Side-chain replacements in a nanobody against an Ascovirus MoaF-like domain-containing protein

Target, the MoaF-like domain-containing protein from Ascovirus: MTSSIKYPLKSATIQYSTDTFFNLKRVNFNHITINGFCNGKAYTETVQFSYKAISESVFMLWWYEYKTARTVTSVHDITNKRSYVNIFDRNSSVLYHLEGRIDEMDVSYEN

Starting nanobody, numbered sequentially along the chain: EVQLVESGGGLVQPGGSLRLSCTTSTSGFRIYVMGWYRQAPGKQRELVASINRSGRTDYADSMKGRFTISRDNARNTVFLEMNNLTTEDTAVYYCNAPAQDSSGKFSRYWGQGTQVTVSS

Folding the sequences together gives this model.
Amino acid sequence: MTSSIKYPLKSATIQYSTDTFFNLKRVNFNHITINGFCNGKAYTETVQFSYKAISESVFMLWWYEYKTARTVTSVHDITNKRSYVNIFDRNSSVLYHLEGRIDEMDVSYEN
Amino acid sequence: EVQLVESGGGLVQPGGSLRLSCTTSTSGFRIYVMGWYRQAPGKQRELVASINRSGRTDYADSMKGRFTISRDNARNTVFLEMNNLTTEDTAVYYCNAPAQDSSGKFSRYWGQGTQVTVSS
């Protein structure tokens, strides 16, 4: 059942800390544009992403960001408006774990 | 456009208190976090406190217990209550917010600052 459930958000803004935010905008069925603000620096990148429905309201998403050389795995708990993300930075070889709140959501029927 | 306007600064004796406020006005931007930074003469600008829309706060270690940040979302205003002030708290205090435009991109905005002087 969960494998047939599509990721529902057209856009989402997630706050991980007072100085770390991400906005994800769906471009099509397998691309998102990431607008990030992290440690006082802003960036923008459009990436190909994949996802899996864990439940009707919990989704795992993952992608690679070539501009920052980071591998990202993110879990979105839509009902509780929470996000849990692991970011592996290939340049520093550091794995970051962040937990945050989904502050804004926009839903679509397809894509 | 984002505008941040500070008020409440002034001259106060050591041991005194002040309440700073910062009111925002925006057109086409969304603000999730507001904060206070300060800059003493010859020093780098440093975080004092910040608060997000849900009320989660973050304080510099040296400010804990003396300073309290709070937020009135209805008036788009953030406050800094400063107690037990010392001469080392003399600085220009700046309101700050990262703000998100309609495309989703973030930029950081600053107010013009308000002077706090602690002197006997």
């Amino acid at each position: 059942m969960t494998s047939s459930i599509k990721y529902p958000l057209k856009s989402a803004t997630i706050q991980y800390s007072t100085d770390t935010f991400f906005n994800l905008k769906r471009v099509n069925f397998n691309h998102i544009t990431i607008n990030g603000f992290c440690n006082g620096k802003a960036y923008t990148e459009t990436v190909q992403f994949s996802y899996k429905a864990i439940s009707e309201s919990v989704f795992m998403l993952w992608w690679y960001e070539y501009k920052t050389a980071r591998t990202v795995t993110s879990v979105h708990d839509i009902t509780n408006k929470r996000s849990y993300v692991n970011i592996f930075d290939r340049n520093s070889s550091v794995l970051y774990h962040l937990e945050g709140r989904i502050d804004e959501m926009d839903v679509s029927y397809e894509n | 456009e984002v505008q941040l306007v500070e008020s409440g600064g002034g001259l106060v004796q050591p041991g005194g208190s002040l309440r700073l406020s910062c009111t925002t006005s925006t057109s086409g931007f969304r603000i999730y976090v507001m904060g206070w930074y300060r800059q003493a003469p010859g020093k780098q600008r440093e975080l004092v406190a910040s608060i997000n829309r849900s009320g989660r706060t973050d304080y510099a270690d040296s400010m804990k217990g003396r300073f309290t940040i709070s937020r009135d979302n209805a008036r788009n205003t953030v406050f800094l209550e400063m107690n037990n002030l010392t001469t080392e708290d003399t600085a220009v205090y700046y309101c700050n917010a990262p703000a998100q435009d309609s495309s989703g991109k973030f930029s950081r905005y600053w107010g013009q600052g308000t002077q706090v002087t602690v002197s006997s």

All structures and binding effects here are computed predictions, and none is an experimental measurement.

1. In the starting binder, R30 of CDR1 lies against target E104 and forms a salt bridge with it. In CDR3, Q100 hydrogen-bonds to target T13, and K105 grazes target N35 and T44. How does R30I/Q100E/K105E fare? Prediction: The variant ranks far lower than the start and has no reliable docked position. Removing a salt bridge and adding two acids may suit this partly acidic site poorly, but no single replacement can be blamed.

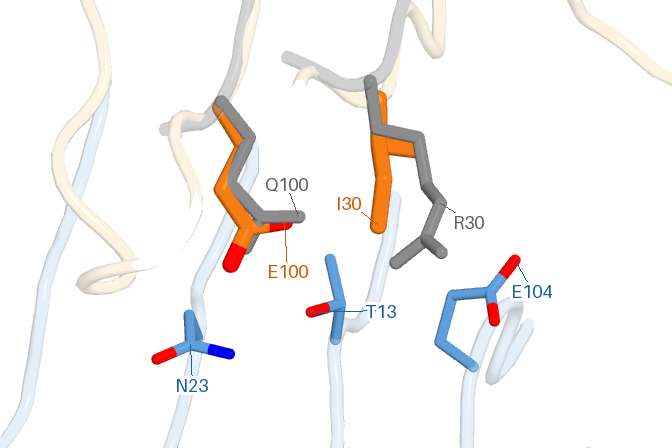
Q100E and R30I are overlaid on the earlier pose near target T13, N23 and E104, with old side chains gray, new ones orange and target residues blue. Dashes in these pictures mark polar contacts in a single prediction; a bond that most other predictions lack is treated as absent in the text.

2. Binder Y32, in CDR1, rests against target T13, D103 and E104. What does Y32G do? Prediction: The replacement is predicted to be harmful, and the binder's placement becomes uncertain. Glycine has no side chain, so it probably leaves empty the space that the ring fills.

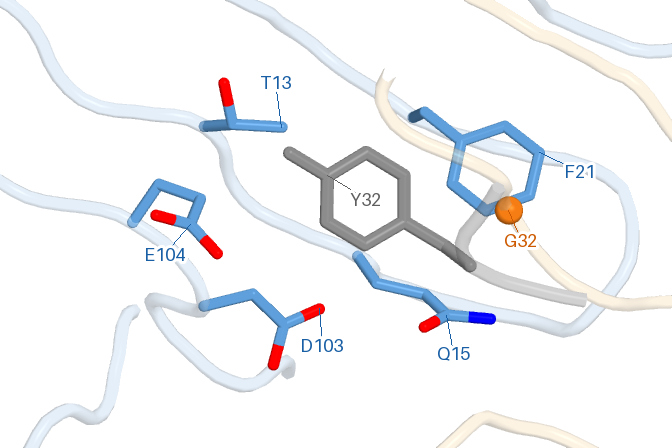
Y32G is overlaid on the earlier pose, with target T13, Q15, F21, D103 and E104.

3. What if the same binder tyrosine, lying on target T13, D103 and E104, becomes a polar amide through Y32N? Prediction: This variant ranks lower, with no dependable model of the complex. Asparagine can form hydrogen bonds, but it likely cannot stand in for the broad face of an aromatic ring.

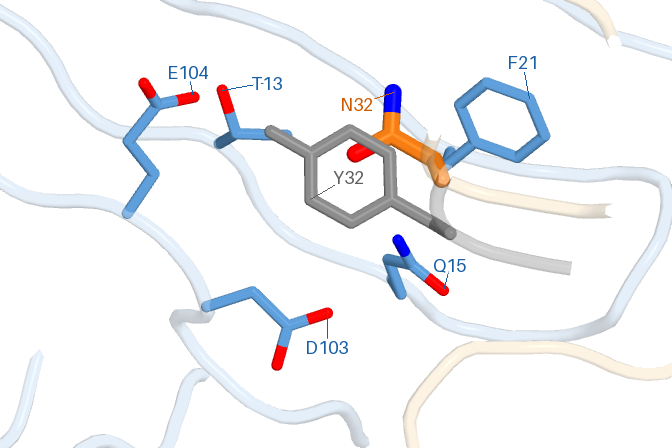
Y32N is shown with target T13, Q15, F21, D103 and E104.

4. Binder R108, in CDR3, makes only glancing contact with target F37. What follows from reversing its charge with R108E? Prediction: The predicted effect is negative, and no clear binding arrangement emerges. The slight original contact explains little, though a glutamate here might be repelled by nearby target D19.

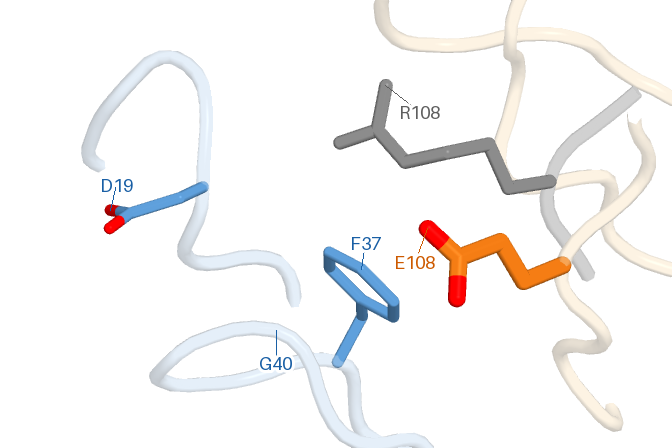
R108E is shown with target D19, F37 and G40.

5. Binder Q100 hydrogen-bonds to T13 on a target strand. How does Q100H compare with the running best? Prediction: It ranks lower and cannot be placed reliably. The stiffer histidine ring may fit this spot less well than a flexible, unbranched side chain.

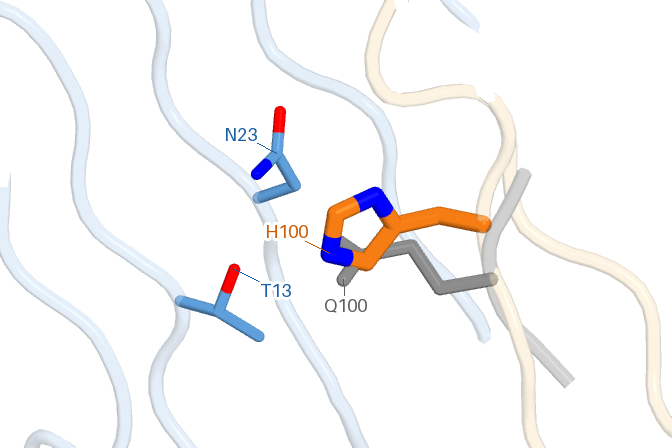
Q100H appears beside target T13 and N23.

6. Binder G104, in CDR3, brushes target N23 and N35. What is the effect of G104N? Prediction: The predicted effect is strongly negative, and the docking is left unresolved. Glycine fits tight spaces and allows unusual backbone angles, so a side chain could crowd the target or distort the loop.

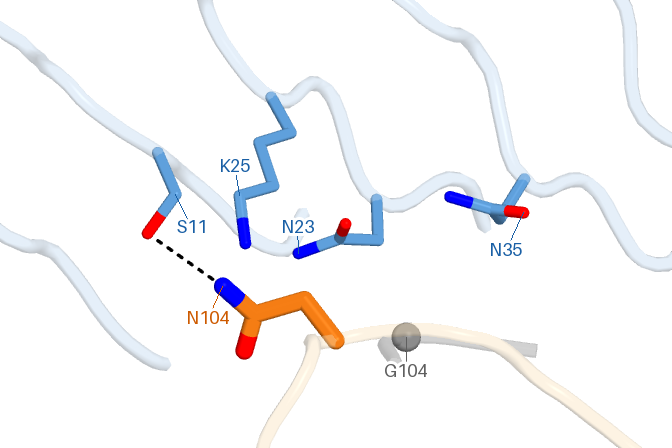
G104N is shown with target S11, N23, K25 and N35.

7. Y32D puts an acid where the binder's tyrosine meets target T13, D103 and E104. Where does this variant rank? Prediction: It ranks far lower, without a trustworthy pose. Beyond losing the ring, it would set a negative charge beside two target carboxylates, which may be why it does worse than glycine or asparagine.

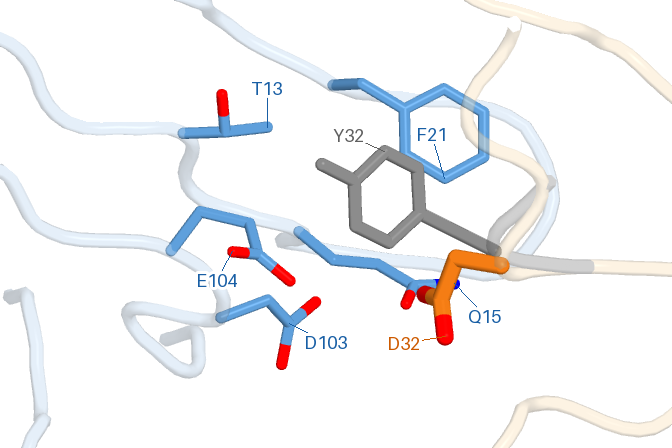
Y32D is overlaid on the earlier pose, with target T13, Q15, F21, D103 and E104.

8. Binder P98, in CDR3, sits against the rings of target F21 and F37. What happens with P98Q? Prediction: The replacement is predicted to be very harmful, and the model finds no convincing placement. A polar amide is probably a poor partner for this aromatic patch.

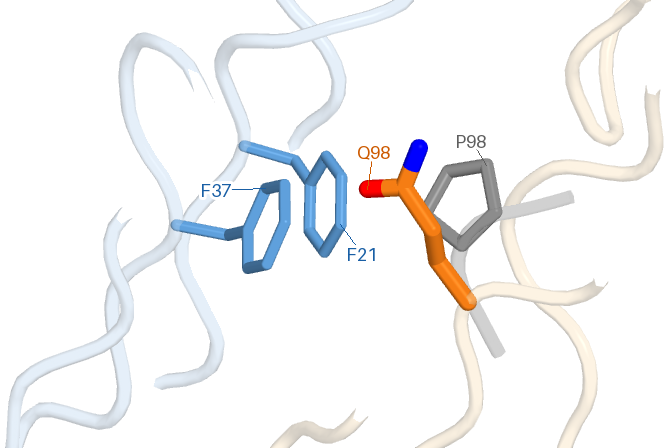
P98Q appears beside target F21 and F37.

9. Binder D58, in CDR2, hydrogen-bonds to T18 in a target loop. How does the nonpolar replacement D58I fare? Prediction: The variant ranks higher and becomes the running best. The binder shifts, and I58 rests on target S17. Binder Y32 and Y37 gain hydrogen bonds to target D103 and D19, respectively, and framework L47 meets target T18. Binder R30 loses its packing against target E104, as does binder V33 against target T18. The benefit may come from this overall reseating more than from isoleucine itself.

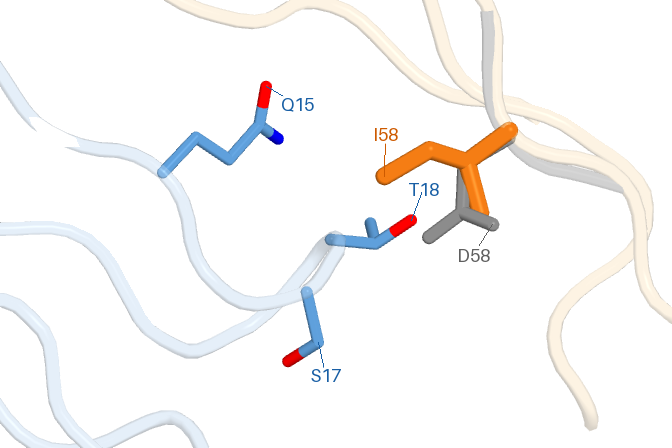
D58I is shown with target Q15, S17 and T18, the old binder overlaid on the new pose.

10. In the running best, binder G104 lightly contacts target N35. What does G104T do? Prediction: It ranks far lower, and its position on the target is uncertain. Threonine branches close to the backbone, and its result, like that of asparagine, suggests that the loop needs glycine's small size or freedom.

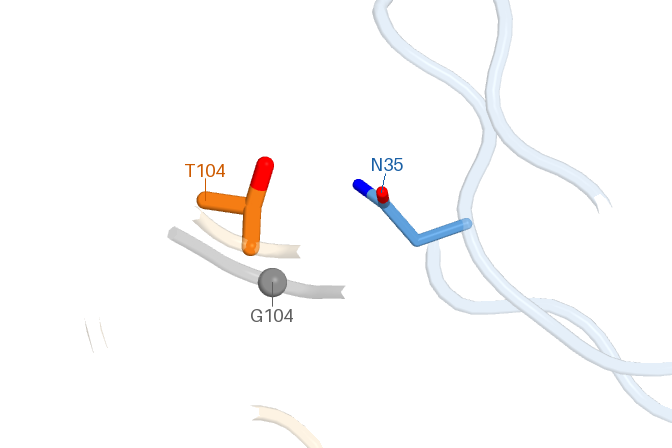
G104T appears beside target N35.

11. Binder R53, in CDR2, forms a salt bridge with target E104. What is the effect of R53K, which keeps the charge? Prediction: The predicted effect is strongly negative, with no reliable complex to inspect. Charge alone seems insufficient, and arginine's reach and flat, multiply hydrogen-bonding tip may be what matters.

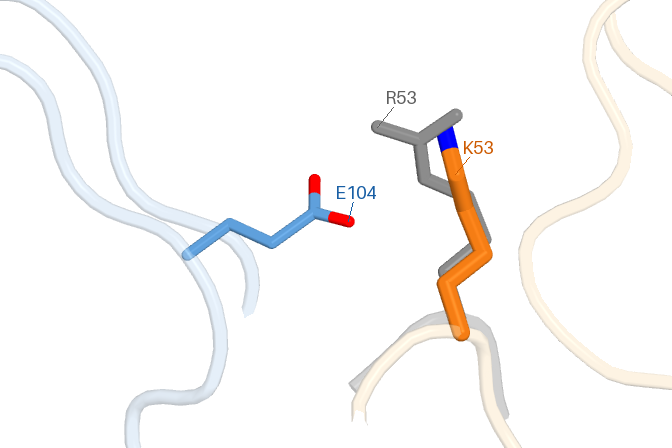
R53K is overlaid on the earlier pose, beside target E104.

12. Binder V33, in CDR1, leans on target F21. How does the larger side chain of V33L fare? Prediction: The replacement is predicted to be helpful and joins D58I in the running best. L33 keeps the contact with target F21 and also reaches T18, while binder Q100 gains a hydrogen bond to target N23. Leucine probably fills the gap more fully while remaining nonpolar.

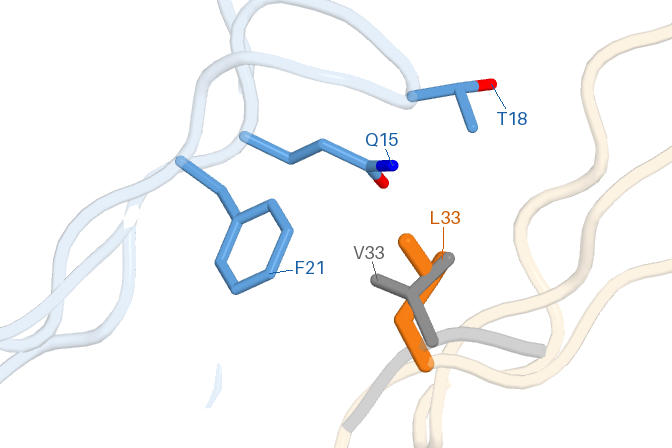
V33L is shown with target Q15, T18 and F21.

13. Binder P98 still lies against target F21 and F37. What follows from P98V? Prediction: The variant ranks higher and is carried forward. V98 retains only target F21, but binder S54 gains a hydrogen bond to the backbone of target D103, and binder I58 and F106 pick up target T18 and F22, respectively. Binder Y32 loses its packing with target E104, binder L33 with target F21, and binder S50 its hydrogen bond to target T18. Unlike glutamine, valine keeps the position nonpolar, and it may let neighboring residues settle differently.

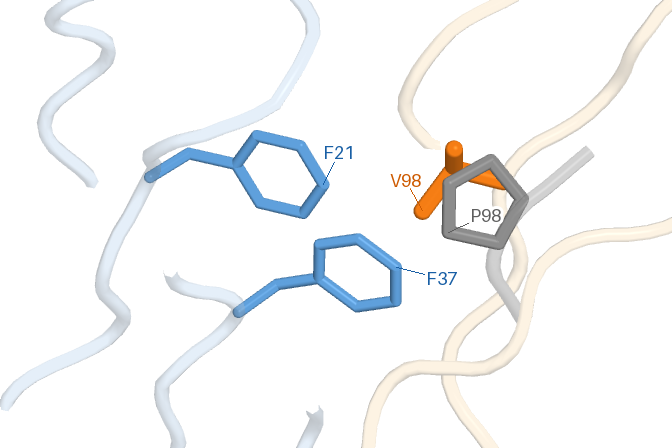
P98V appears beside target F21 and F37.

14. Binder F106, in CDR3, nestles among target F21, F22, N23, N35, G36 and F37. What happens with F106L? Prediction: This variant ranks far lower. L106 makes a backbone hydrogen bond to target N35 but no longer packs against N35 or F37. Binder L33 also loses target T18, and binder S54 its bond to target D103. Leucine is hydrophobic, but this surface appears to prefer a wide, flat ring.

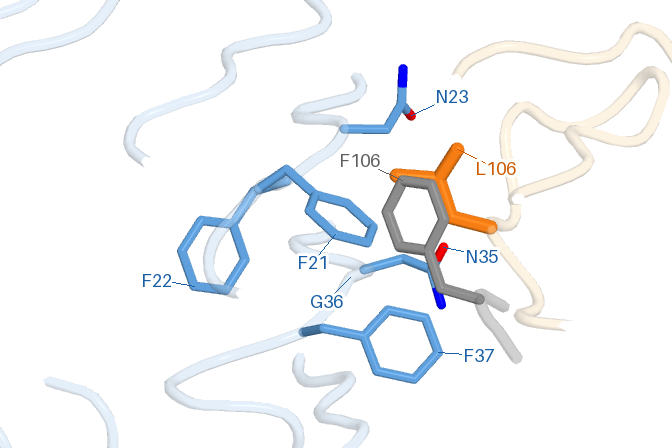
F106L is shown with target F21, F22, N23, N35, G36 and F37.

15. Binder R30 now only skims target E104. How does R30K compare with the running best? Prediction: The replacement is predicted to be harmless but brings no gain, so arginine stays. K30 has no consistent contact with the target, and there is probably little to lose at this position in the current pose.

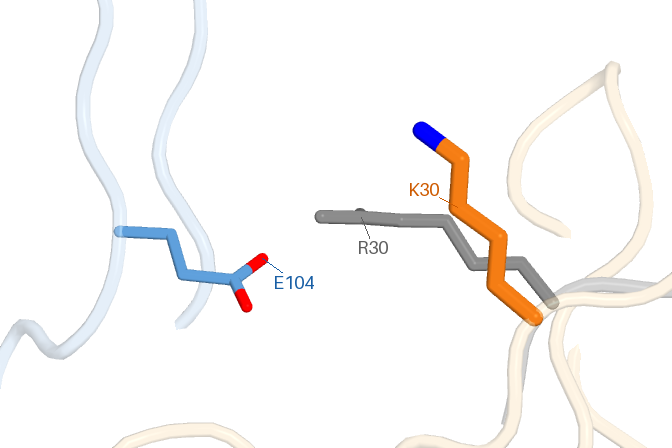
R30K appears beside target E104.

16. Binder S50, in CDR2, is now in marginal contact with target T18. What does S50G do? Prediction: The predicted effect is strongly negative. G50 stays just within reach of target T18, and binder Y37 gains a hydrogen bond to target D19, so the contacts do not explain the drop. Glycine might loosen the strand that supports CDR2.

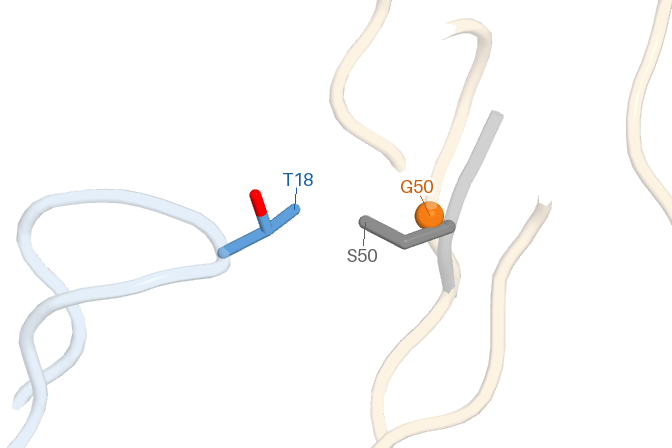
S50G appears beside target T18.

17. Binder I58 rests against target S17 and T18. Where does I58E rank? Prediction: It ranks about the same, and isoleucine is kept. E58 hydrogen-bonds to the backbone and side chain of target T18. Binder Y32 and S50 gain hydrogen bonds to target Q15 and T18, respectively, and binder L33 regains target F21, while binder R108 loses its bond to the target's T18 backbone. Polar bonding and nonpolar packing seem to be comparable ways of meeting this loop.

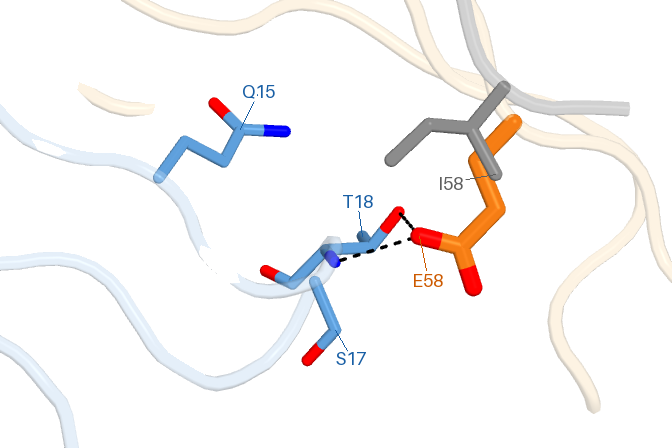
I58E is shown with target Q15, S17 and T18.

18. In the binder's CDR3, A99 has no lasting target contact, Q100 grazes target N23, and K105 brushes target N35 and T44. How does A99L/Q100M/K105R fare? Prediction: The predicted effect is positive, and all three enter the running best. L99 still makes no consistent contact, M100 lightly meets target T13, N23 and E104, and R105 keeps lysine's slight contacts. Binder Y32 gains packing with target D103, and binder L33 trades target T18 for Q15 and F21. Binder N52 and S54 lose their hydrogen bonds to target Q15 and D103, respectively. The gain may be indirect, through CDR1 packing, and cannot be assigned to any one replacement.

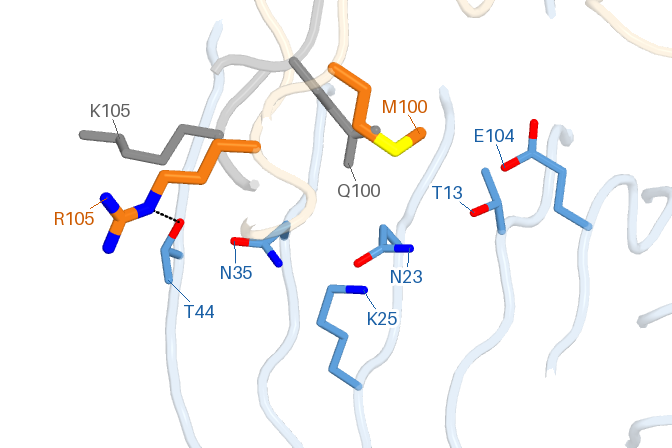
Q100M and K105R are shown with target T13, N23, K25, N35, T44 and E104.

19. Binder F106 now contacts target T13, F21, F22, N23, N35 and F37. What is the effect of F106V? Prediction: The replacement is predicted to be very harmful. V106 reaches only target F21 and F37. As with leucine, a smaller aliphatic group apparently cannot cover the surface that the ring spans.

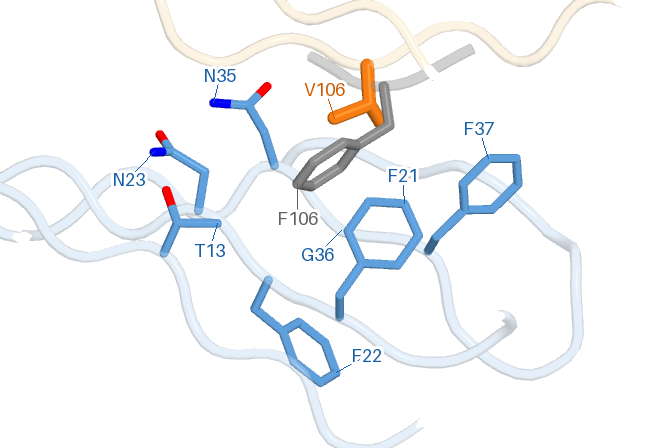
F106V is shown with target T13, F21, F22, N23, N35, G36 and F37.

The overall best design carries V33L/D58I/P98V/A99L/Q100M/K105R. It ranks far higher than the start, and its interface is predicted with confidence.

Final sequence: EVQLVESGGGLVQPGGSLRLSCTTSTSGFRIYLMGWYRQAPGKQRELVASINRSGRTIYADSMKGRFTISRDNARNTVFLEMNNLTTEDTAVYYCNAVLMDSSGRFSRYWGQGTQVTVSS

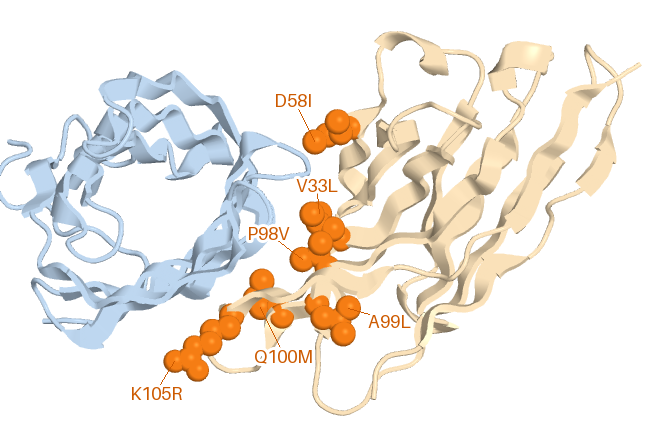
The final complex shows the target in pale blue and the binder in pale orange, with side chains that differ from the start as orange spheres.

Against this target, the predictions favor nonpolar cover over the strand surface around target F21 and F37, with phenylalanine at binder position 106, valine at 98 and leucine at 33. Near the acidic target pair D103 and E104, they favor tyrosine at binder position 32 and arginine over lysine at 53, although the R53 salt bridge is not among the final contacts. In the final model, binder R30, R56 and R108 form salt bridges with target E104, D103 and D19, respectively. Binder position 58, facing target T18, accepts either isoleucine or glutamate, and binder L99, M100 and R105 are favored as a set.

The predictions disfavor acids at binder positions 32 and 108, smaller side chains in place of the rings at 32 and 106, glutamine at 98 and histidine at 100. They also favor keeping binder G104 and S50, which appear to matter much more than their light contacts suggest.